# Nanobody design against a Saccharopolyspora XRE-family regulator

The target was a DNA-binding transcriptional regulator of the XRE family from Saccharopolyspora, possibly a single domain of it. The binder was a 120-residue nanobody (VHH), numbered here sequentially along its chain rather than by an antibody scheme. Nothing was measured: all structures and outcomes came from computational prediction.

Target sequence: MYPSLPKLHWNLRMVAAQRGVWKSVTLQNMLAARGHRYSAGKMSALWNGKFQTIKPDDLAALCVTLNCEIGELLSFEPAQTVEPGTRLSLGTTTRETQELSE

Starting nanobody: QVQLQESGGGLVQPGGSLRLSCAASGLSFDNNVMSWYRQAPGKERELVATTGSRYGPPQYADSVKGRFTISRDNAKNTVSLQMNSLKPEDTAVYYCNLFDIESPSDDPYWGQGTQVTVSS

A model of the two together, with the target as the first chain:
């Protein structure tokens, strides 16, 4: 019995879509209207979940702008037990962590 | 090609009920957001209700909370809107909307609309 790695899910696109926000540039403009200006590159990274770190202020700005709770933007899937020999398809950071623990 | 087919609109008296339905076809993935919007004459289209997900509850416009209930059948890719205690201000064309969050496209799909008229 092998434990799976825990997962953090970044749900920005789902949460935004639930509020009628379908485009990154739309959210970027909404954030800017509230004084939170992001470069196109940073906005793209947030929109696509292609970041290694995120600042608490960024999380707060997203929650206020989208009128959501932090637990809607981030969800946690604890480690699961998997059958021997099964390898979960995980993100690069998670895969690197798994390799290091050997 | 994604297609959205709406039904259930009509004429109803104030205080009455209607149930709208929208069936989505042409999708190979289940990770999408289905919503109802409405547009009254001379007004901008507004969000009415959006399905929940495992990450959060359904969303409703303040003007319809407690009166409207959105529901979804994932096996059929169908969304419904139960509209109770209807008021004249609910009169509008109601549009089904689907956004596929895993698609590379940022464009949602829209239905053709169904008229809801609340009048004495």
């Amino acid at each position: 019995m092998y434990p799976s790695l825990p997962k953090l899910h970044w749900n920005l696109r789902m949460v935004a879509a639930q509020r009628g926000v379908w485009k990154s540039v739309t959210l970027q403009n909404m954030l800017a209207a509230r004084g939170h200006r992001y470069s196109a590159g940073k906005m793209s990274a947030l929109w696509n979940g292609k970041f290694q770190t995120i600042k608490p202020d960024d999380l707060a700005a997203l929650c206020v702008t989208l009128n959501c709770e932090i637990g809607e933007l981030l969800s946690f899937e604890p480690a699961q037990t998997v059958e021997p020999g099964t390898r979960l398809s995980l993100g690069t950071t998670t895969r690197e962590t798994q390799e290091l623990s050997e | 090609q994604v297609q959205l087919q709406e039904s259930g609109g009509g004429l109803v008296q104030p205080g009455g009920s209607l149930r709208l339905s929208c069936a989505a076809s042409g999708l190979s993935f289940d990770n999408n957001v289905m919503s109802w919007y409405r547009q009254a004459p001379g007004k901008e289209r507004e969000l009415v209700a959006t399905t929940g997900s495992r990450y959060g509850p359904p969303q409703y416009a303040d003007s319809v909370k407690g009166r409207f209930t959105i529901s979804r059948d994932n096996a059929k890719n169908t969304v419904s809107l139960q509209m109770n205690s209807l008021k004249p201000e609910d009169t509008a064309v109601y549009y089904c909307n689907l956004f596929d969050i895993e698609s590379p496209s940022d464009d949602p799909y829209w239905g053709q609309g169904t008229q809801v008229t609340v009048s004495s």

The site on the target included helical residues Arg13, Met14, Ala17, Gln18 and Arg19, loop residues Trp22 and Lys23, and Ser75 on a strand. The starting nanobody reached the helix through all three CDRs, while CDR3 and the framework residues Tyr37 and Trp110 met the target's Trp22. Each candidate added mutations to the running best nanobody and was compared with it.

## R54K + D106E

Arg54 in CDR2 had no stable contact. Asp106 in CDR3 formed a salt bridge with the target's Arg13 and lay against Lys23. The candidate scored above the start and became the running best.

Lys54 also stayed clear of the target. Glu106 gave up the salt bridge but hydrogen-bonded to Trp47 and, through its backbone, to Lys23, while the backbone of the binder's Ser103 engaged Arg13. Glutamate's longer reach may have helped, though neither mutation was tested alone.

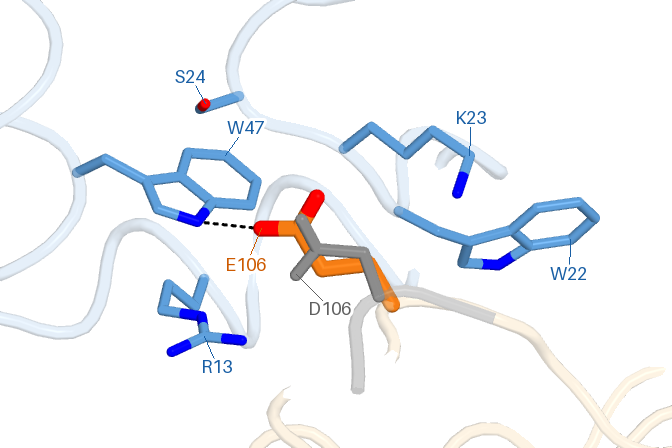
D106E near the target's Arg13, Trp22, Lys23, Ser24 and Trp47, with the old side chain gray, the new one orange and target residues blue. In every panel, a dashed line is a polar contact in that particular model; a bond that most other predictions lack is treated as absent in the text.

## S105Q + E106I

In CDR3, Ser105 had no lasting contact, and Glu106 bonded to the target's Lys23 and Trp47. The pair scored about level with the running best and was not kept.

The pose shifted, neither new residue held a contact, and the binder's Ser103 lost its bond to Arg13. Glu106's bonds thus appeared dispensable.

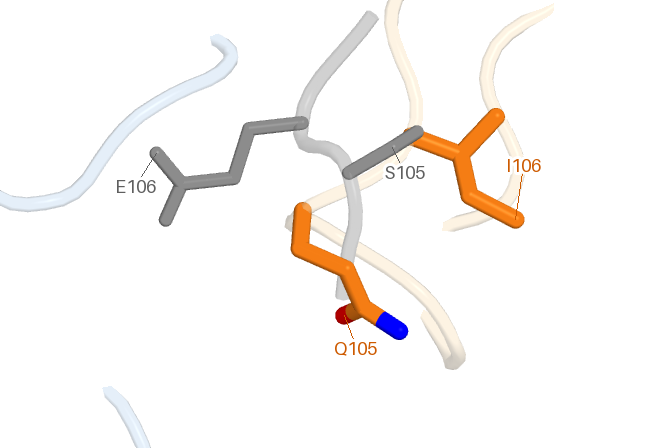
S105Q + E106I, with the previous binder superimposed on the new pose.

## P108D

Pro108 in CDR3 rested against the target's Trp22. Aspartate here was computed to be strongly unfavorable and was dropped.

The nanobody could no longer be placed with confidence. Proline offers an indole ring a nonpolar surface and restrains the loop, and a charged, more flexible residue probably did neither.

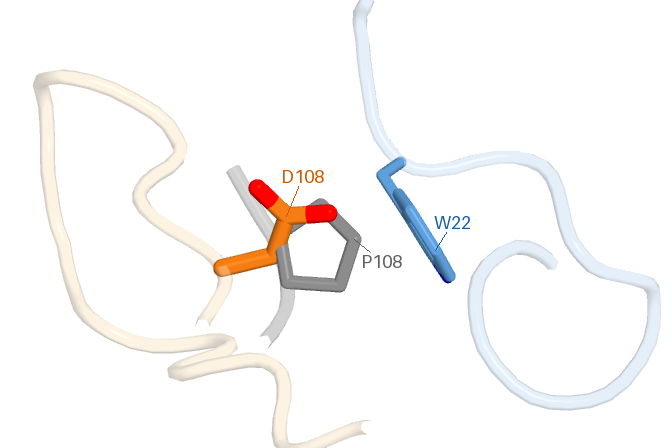
P108D beside the target's Trp22.

## S53D + E106G

Ser53 in CDR2 grazed the target's Met14 and Gln18, while Glu106 met Lys23 and Trp47. The combination was computed to be roughly neutral, so the running best stood.

Asp53 remained peripheral, and Gly106 only brushed Trp22 and Lys23. The binder's Thr51, Tyr55 and Ser103 also lost contacts, which leaves the level result unexplained.

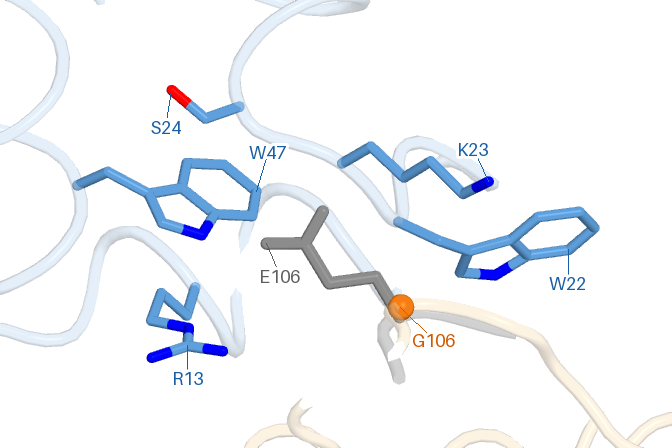
E106G near the target's Arg13, Trp22, Lys23, Ser24 and Trp47.

## G56K

Gly56 in CDR2 lightly touched the target's Gln18 and Glu72. With lysine there, the candidate scored below the running best and was set aside.

Lys56 packed against both and formed a salt bridge with Glu72, but it also sat near the positive Arg19. The binder's Gln59 left Arg19, and Thr50 lost its bond to the Gln18 backbone. Repulsion, or the loss of glycine's backbone freedom, may have outweighed the new bridge.

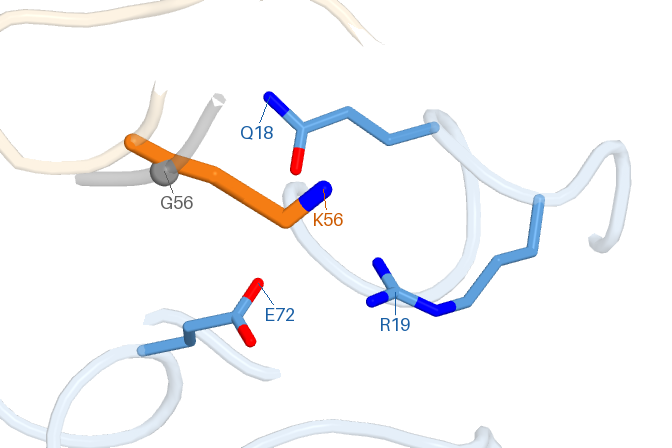
G56K among the target's Gln18, Arg19 and Glu72.

## V33G

Val33 in CDR1 packed against Met14, Ala17 and Gln18 on the target helix. Removing its side chain was computed to be unfavorable, and valine stayed.

Gly33 held no contact, which likely left a gap over this largely nonpolar patch.

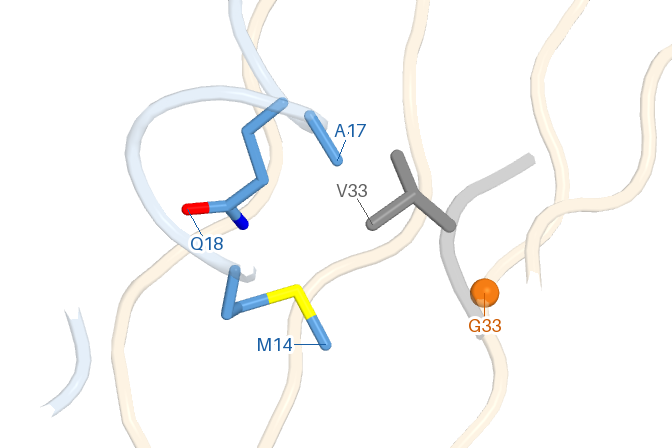
V33G facing the target's Met14, Ala17 and Gln18.

## T50L + E106W

Thr50 in CDR2 lay against the target's Gln18 and hydrogen-bonded to its backbone, while Glu106 engaged Lys23 and Trp47. This candidate scored far below the running best and was discarded.

No reliable pose emerged. Leucine lacks threonine's hydroxyl, and both replacements add bulk, so crowding was plausible at either position.

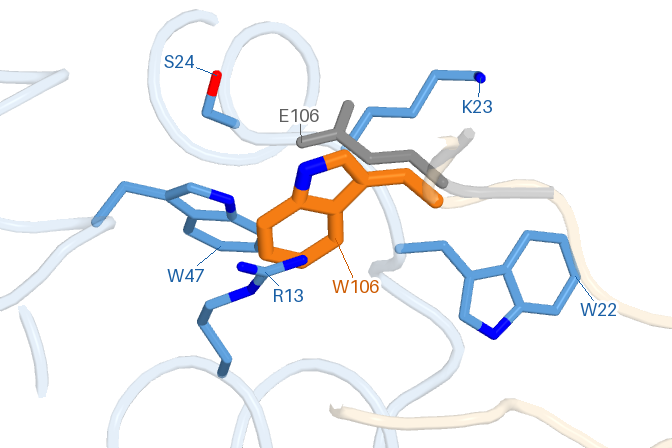
E106W, overlaid on the earlier pose, near the target's Arg13, Trp22, Lys23, Ser24 and Trp47.

## Q59H + P108Q

Gln59 in CDR2 leaned on the target's Arg19, and Pro108 on Trp22. Together the mutations were computed to be highly unfavorable, and neither was retained.

His59 packed against Gln18 and bonded to its backbone, while the binder's Thr50 lost that bond and Val33 lost touch with Gln18. Gln108 still reached Trp22, but neighboring Asp107 lost its salt bridge to Lys23. Together with P108D, this suggested that proline shaped the loop, although His59 may share the blame.

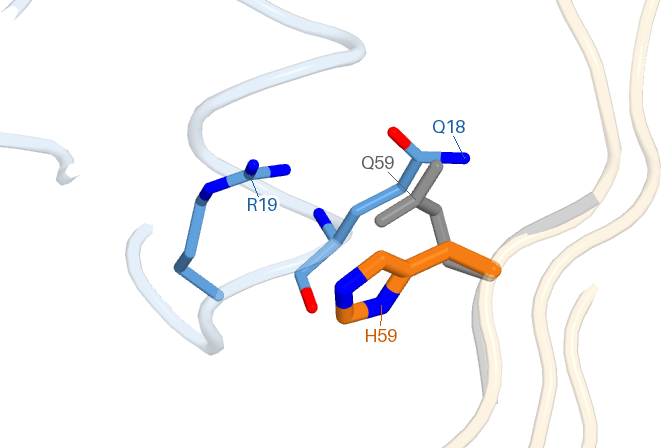
Q59H near the target's Gln18 and Arg19, with the previous binder superimposed on the new pose.

## S103G

Ser103 in CDR3 hydrogen-bonded through its backbone to the target's Arg13. Glycine scored about the same and was not adopted.

Gly103 only skimmed Arg13. The binder's Glu106 lost its bond to Trp47, while Ser53 gained packing on Met14. The serine side chain apparently contributed little.

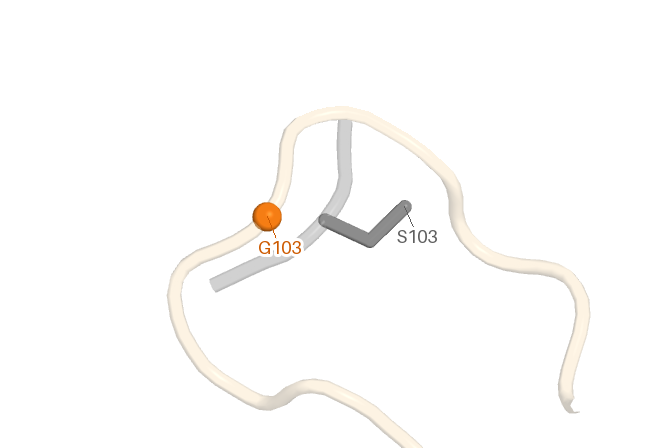
Close-up of S103G in the nanobody.

## G52Y + F99I

Gly52 in CDR2 was in faint contact with the target's Gln18, and Phe99 in CDR3 packed against Ala17 and Trp22. The pair scored below the running best and went no further.

Tyr52 reached Met14, and Ile99 kept phenylalanine's partners. New hydrogen bonds appeared elsewhere, but the binder's Thr50 and Thr51 lost theirs to Gln18. Either a displaced CDR2 or the missing aromatic ring at 99 could have been responsible.

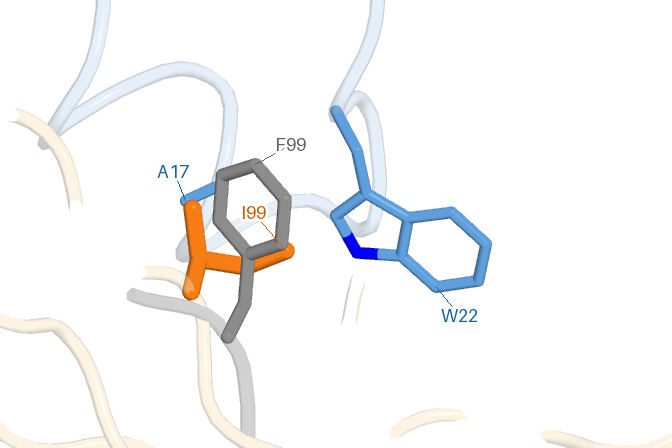
F99I beside the target's Ala17 and Trp22.

## I101L

Ile101 in CDR3 sat against the target's Met14. Leucine was computed to be favorable, and this candidate became the running best.

Leu101 packed against Arg13 as well as Met14. The binder's Phe99 and the Ser105 backbone also engaged Arg13, and Glu106 bonded to the backbone of Ser24. Leucine branches farther from the main chain than isoleucine does, which probably let CDR3 settle more closely on the helix.

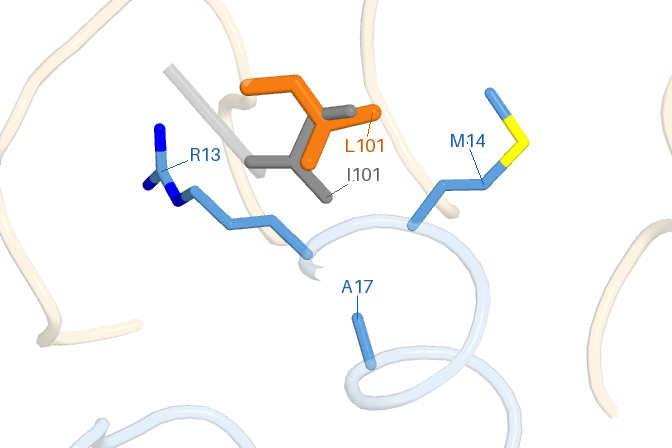
I101L near the target's Arg13, Met14 and Ala17.

## D100T

Asp100 in CDR3 made only marginal contact with the target's Arg13. The threonine candidate scored far below the running best and was rejected.

Thr100 held no contact. CDR2 gained some, but the binder's Val33 came off Met14 and Ala17, and Leu47 off Arg19. Direct contacts did not explain so large a drop; aspartate may have supported the loop's shape or complemented the site's positive charge.

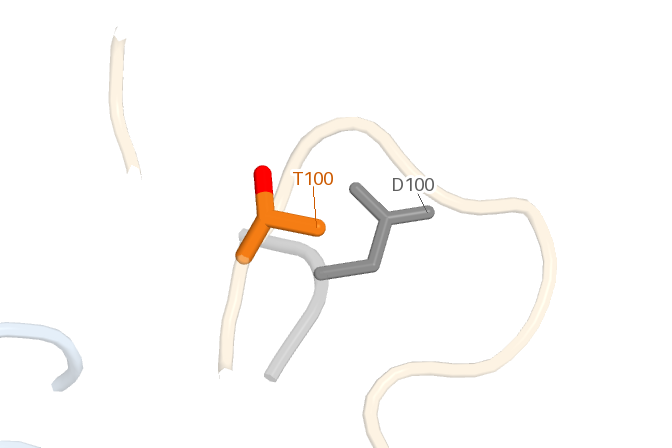
Close-up of D100T in the nanobody.

## L101V + S103W

Leu101 covered the target's Arg13 and Met14, and the Ser103 backbone bonded to Arg13. These mutations were computed to be unfavorable and were not carried forward.

Val101 kept both partners and added a backbone bond to Arg13, but Trp103 found no stable contact. The binder's Phe99 and Ser105 lost Arg13, and Glu106 lost its backbone bond to Lys23. A shorter residue at 101 or a bulky one at 103 may have unseated the loop.

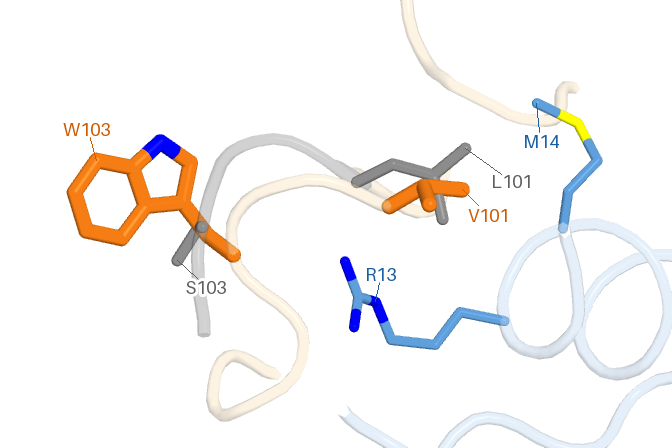
L101V + S103W near the target's Arg13 and Met14.

## Y55G + F99V

Tyr55 in CDR2 lay on the target's Ser75, while Phe99 spanned Arg13, Ala17 and Trp22. The result scored below the running best, so both aromatics stayed.

Gly55 had no steady partner, and Val99 kept Ala17 and Trp22 but not Arg13. Reduced packing at either position was a likely cause.

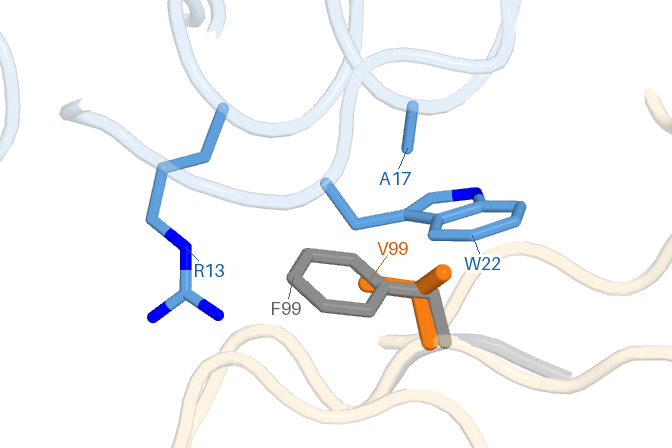
F99V near the target's Arg13, Ala17 and Trp22.

## F99L + L101K

Between them, Phe99 and Leu101 covered the target's Arg13, Met14, Ala17 and Trp22. Replacing both was computed to be very unfavorable, and the candidate was dropped.

The pose moved. Leu99 met Met14 and Trp22, while Lys101 touched Met14 and bonded to Asn11. Neither packed against Arg13, which lysine's positive charge may have repelled.

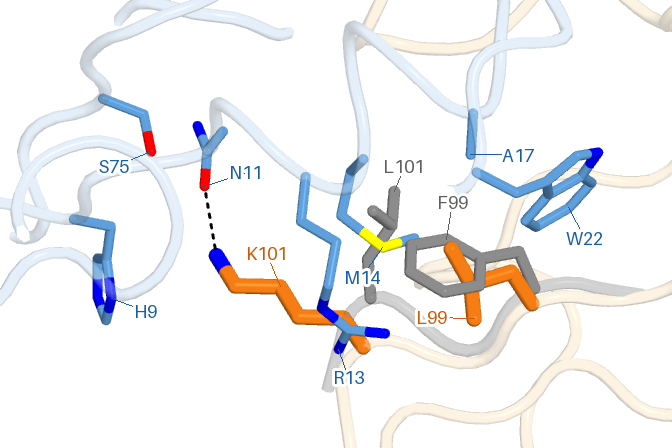
F99L + L101K near the target's His9, Asn11, Arg13, Met14, Ala17, Trp22 and Ser75, with the previous binder superimposed on the new pose.

## P57K + P58I

In CDR2, Pro57 just reached the target's Glu72, and Pro58 had no persistent contact. The candidate scored above the running best and replaced it.

Lys57 packed against Glu72 and bonded to Gln18 through its backbone, while Ile58 stayed off the target. The binder's Tyr55 gained His9, although Thr51 lost its bond to Gln18 and Leu47 left Arg19. Replacing proline frees a backbone NH and relaxes the loop, which may explain the gain, but the mutations were not separated.

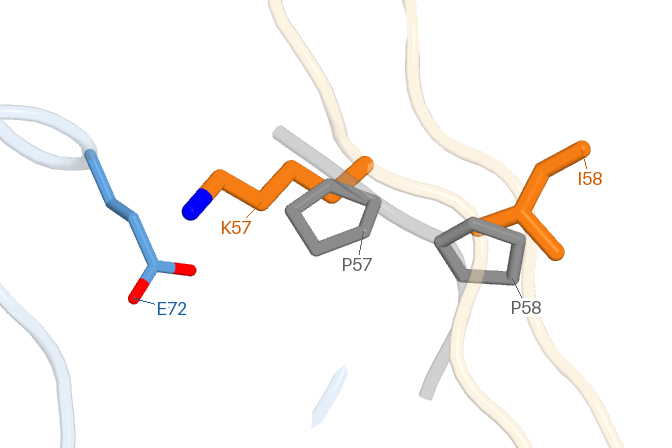
P57K + P58I near the target's Glu72.

## L101Y + S105G

Leu101 packed against the target's Arg13 and Met14, and its backbone, like that of Ser105, now bonded to Arg13. This pair scored far below the running best and was not kept.

Tyr101 preserved leucine's contacts, and the binder's Glu102 gained a salt bridge to Arg13. However, Gly105 and Ser103 lost Arg13, and Glu106 came away from Lys23. The larger ring or the more flexible glycine may have disturbed the rest of CDR3.

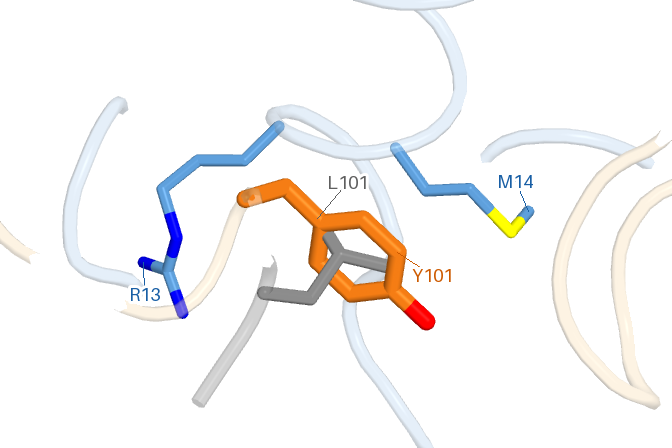
L101Y near the target's Arg13 and Met14.

## Final design

The best design carried R54K + P57K + P58I + I101L + D106E. It scored far above the start, with a confidently predicted interface.

Final nanobody: QVQLQESGGGLVQPGGSLRLSCAASGLSFDNNVMSWYRQAPGKERELVATTGSKYGKIQYADSVKGRFTISRDNAKNTVSLQMNSLKPEDTAVYYCNLFDLESPSEDPYWGQGTQVTVSS

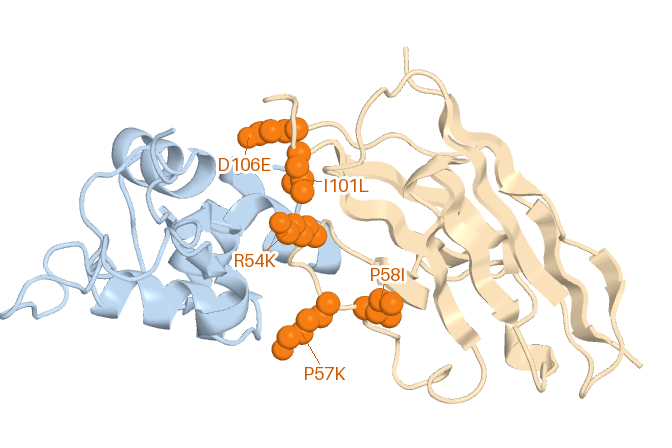
The final complex, with the target pale blue, the binder pale orange and side chains that differ from the start as orange spheres.

## What the target wants from a binder

The predictions favored close nonpolar packing against the target's Arg13, Met14, Ala17 and Trp22. Val33 and Leu101 covered the helix, Pro108 joined Tyr37 and Trp110 at Trp22, and Phe99 bridged the two patches. Leucine beat isoleucine at 101, and every candidate that replaced Phe99 scored lower, though always with a second mutation.

Around this core, the favored CDR3 offered backbone hydrogen bonds to Arg13, paired Asp107 with Lys23 and kept Asp100 despite its slight contact. Positions 103 and 106 were more tolerant, accepting glycine with little change. In CDR2, the best design placed the small, polar Thr50 and the Lys57 backbone at Gln18, and the Tyr55 ring on His9 and Ser75.

The predictions argued against stripping the side chain from 33, replacing Pro108 or Asp100 with the polar residues tried, and placing lysine at 56 near the target's Arg19. Paired mutations also cast doubt on bulk at 50 and 52 and on lysine or tyrosine at 101. A new salt bridge did not ensure a better outcome when neighboring contacts were lost.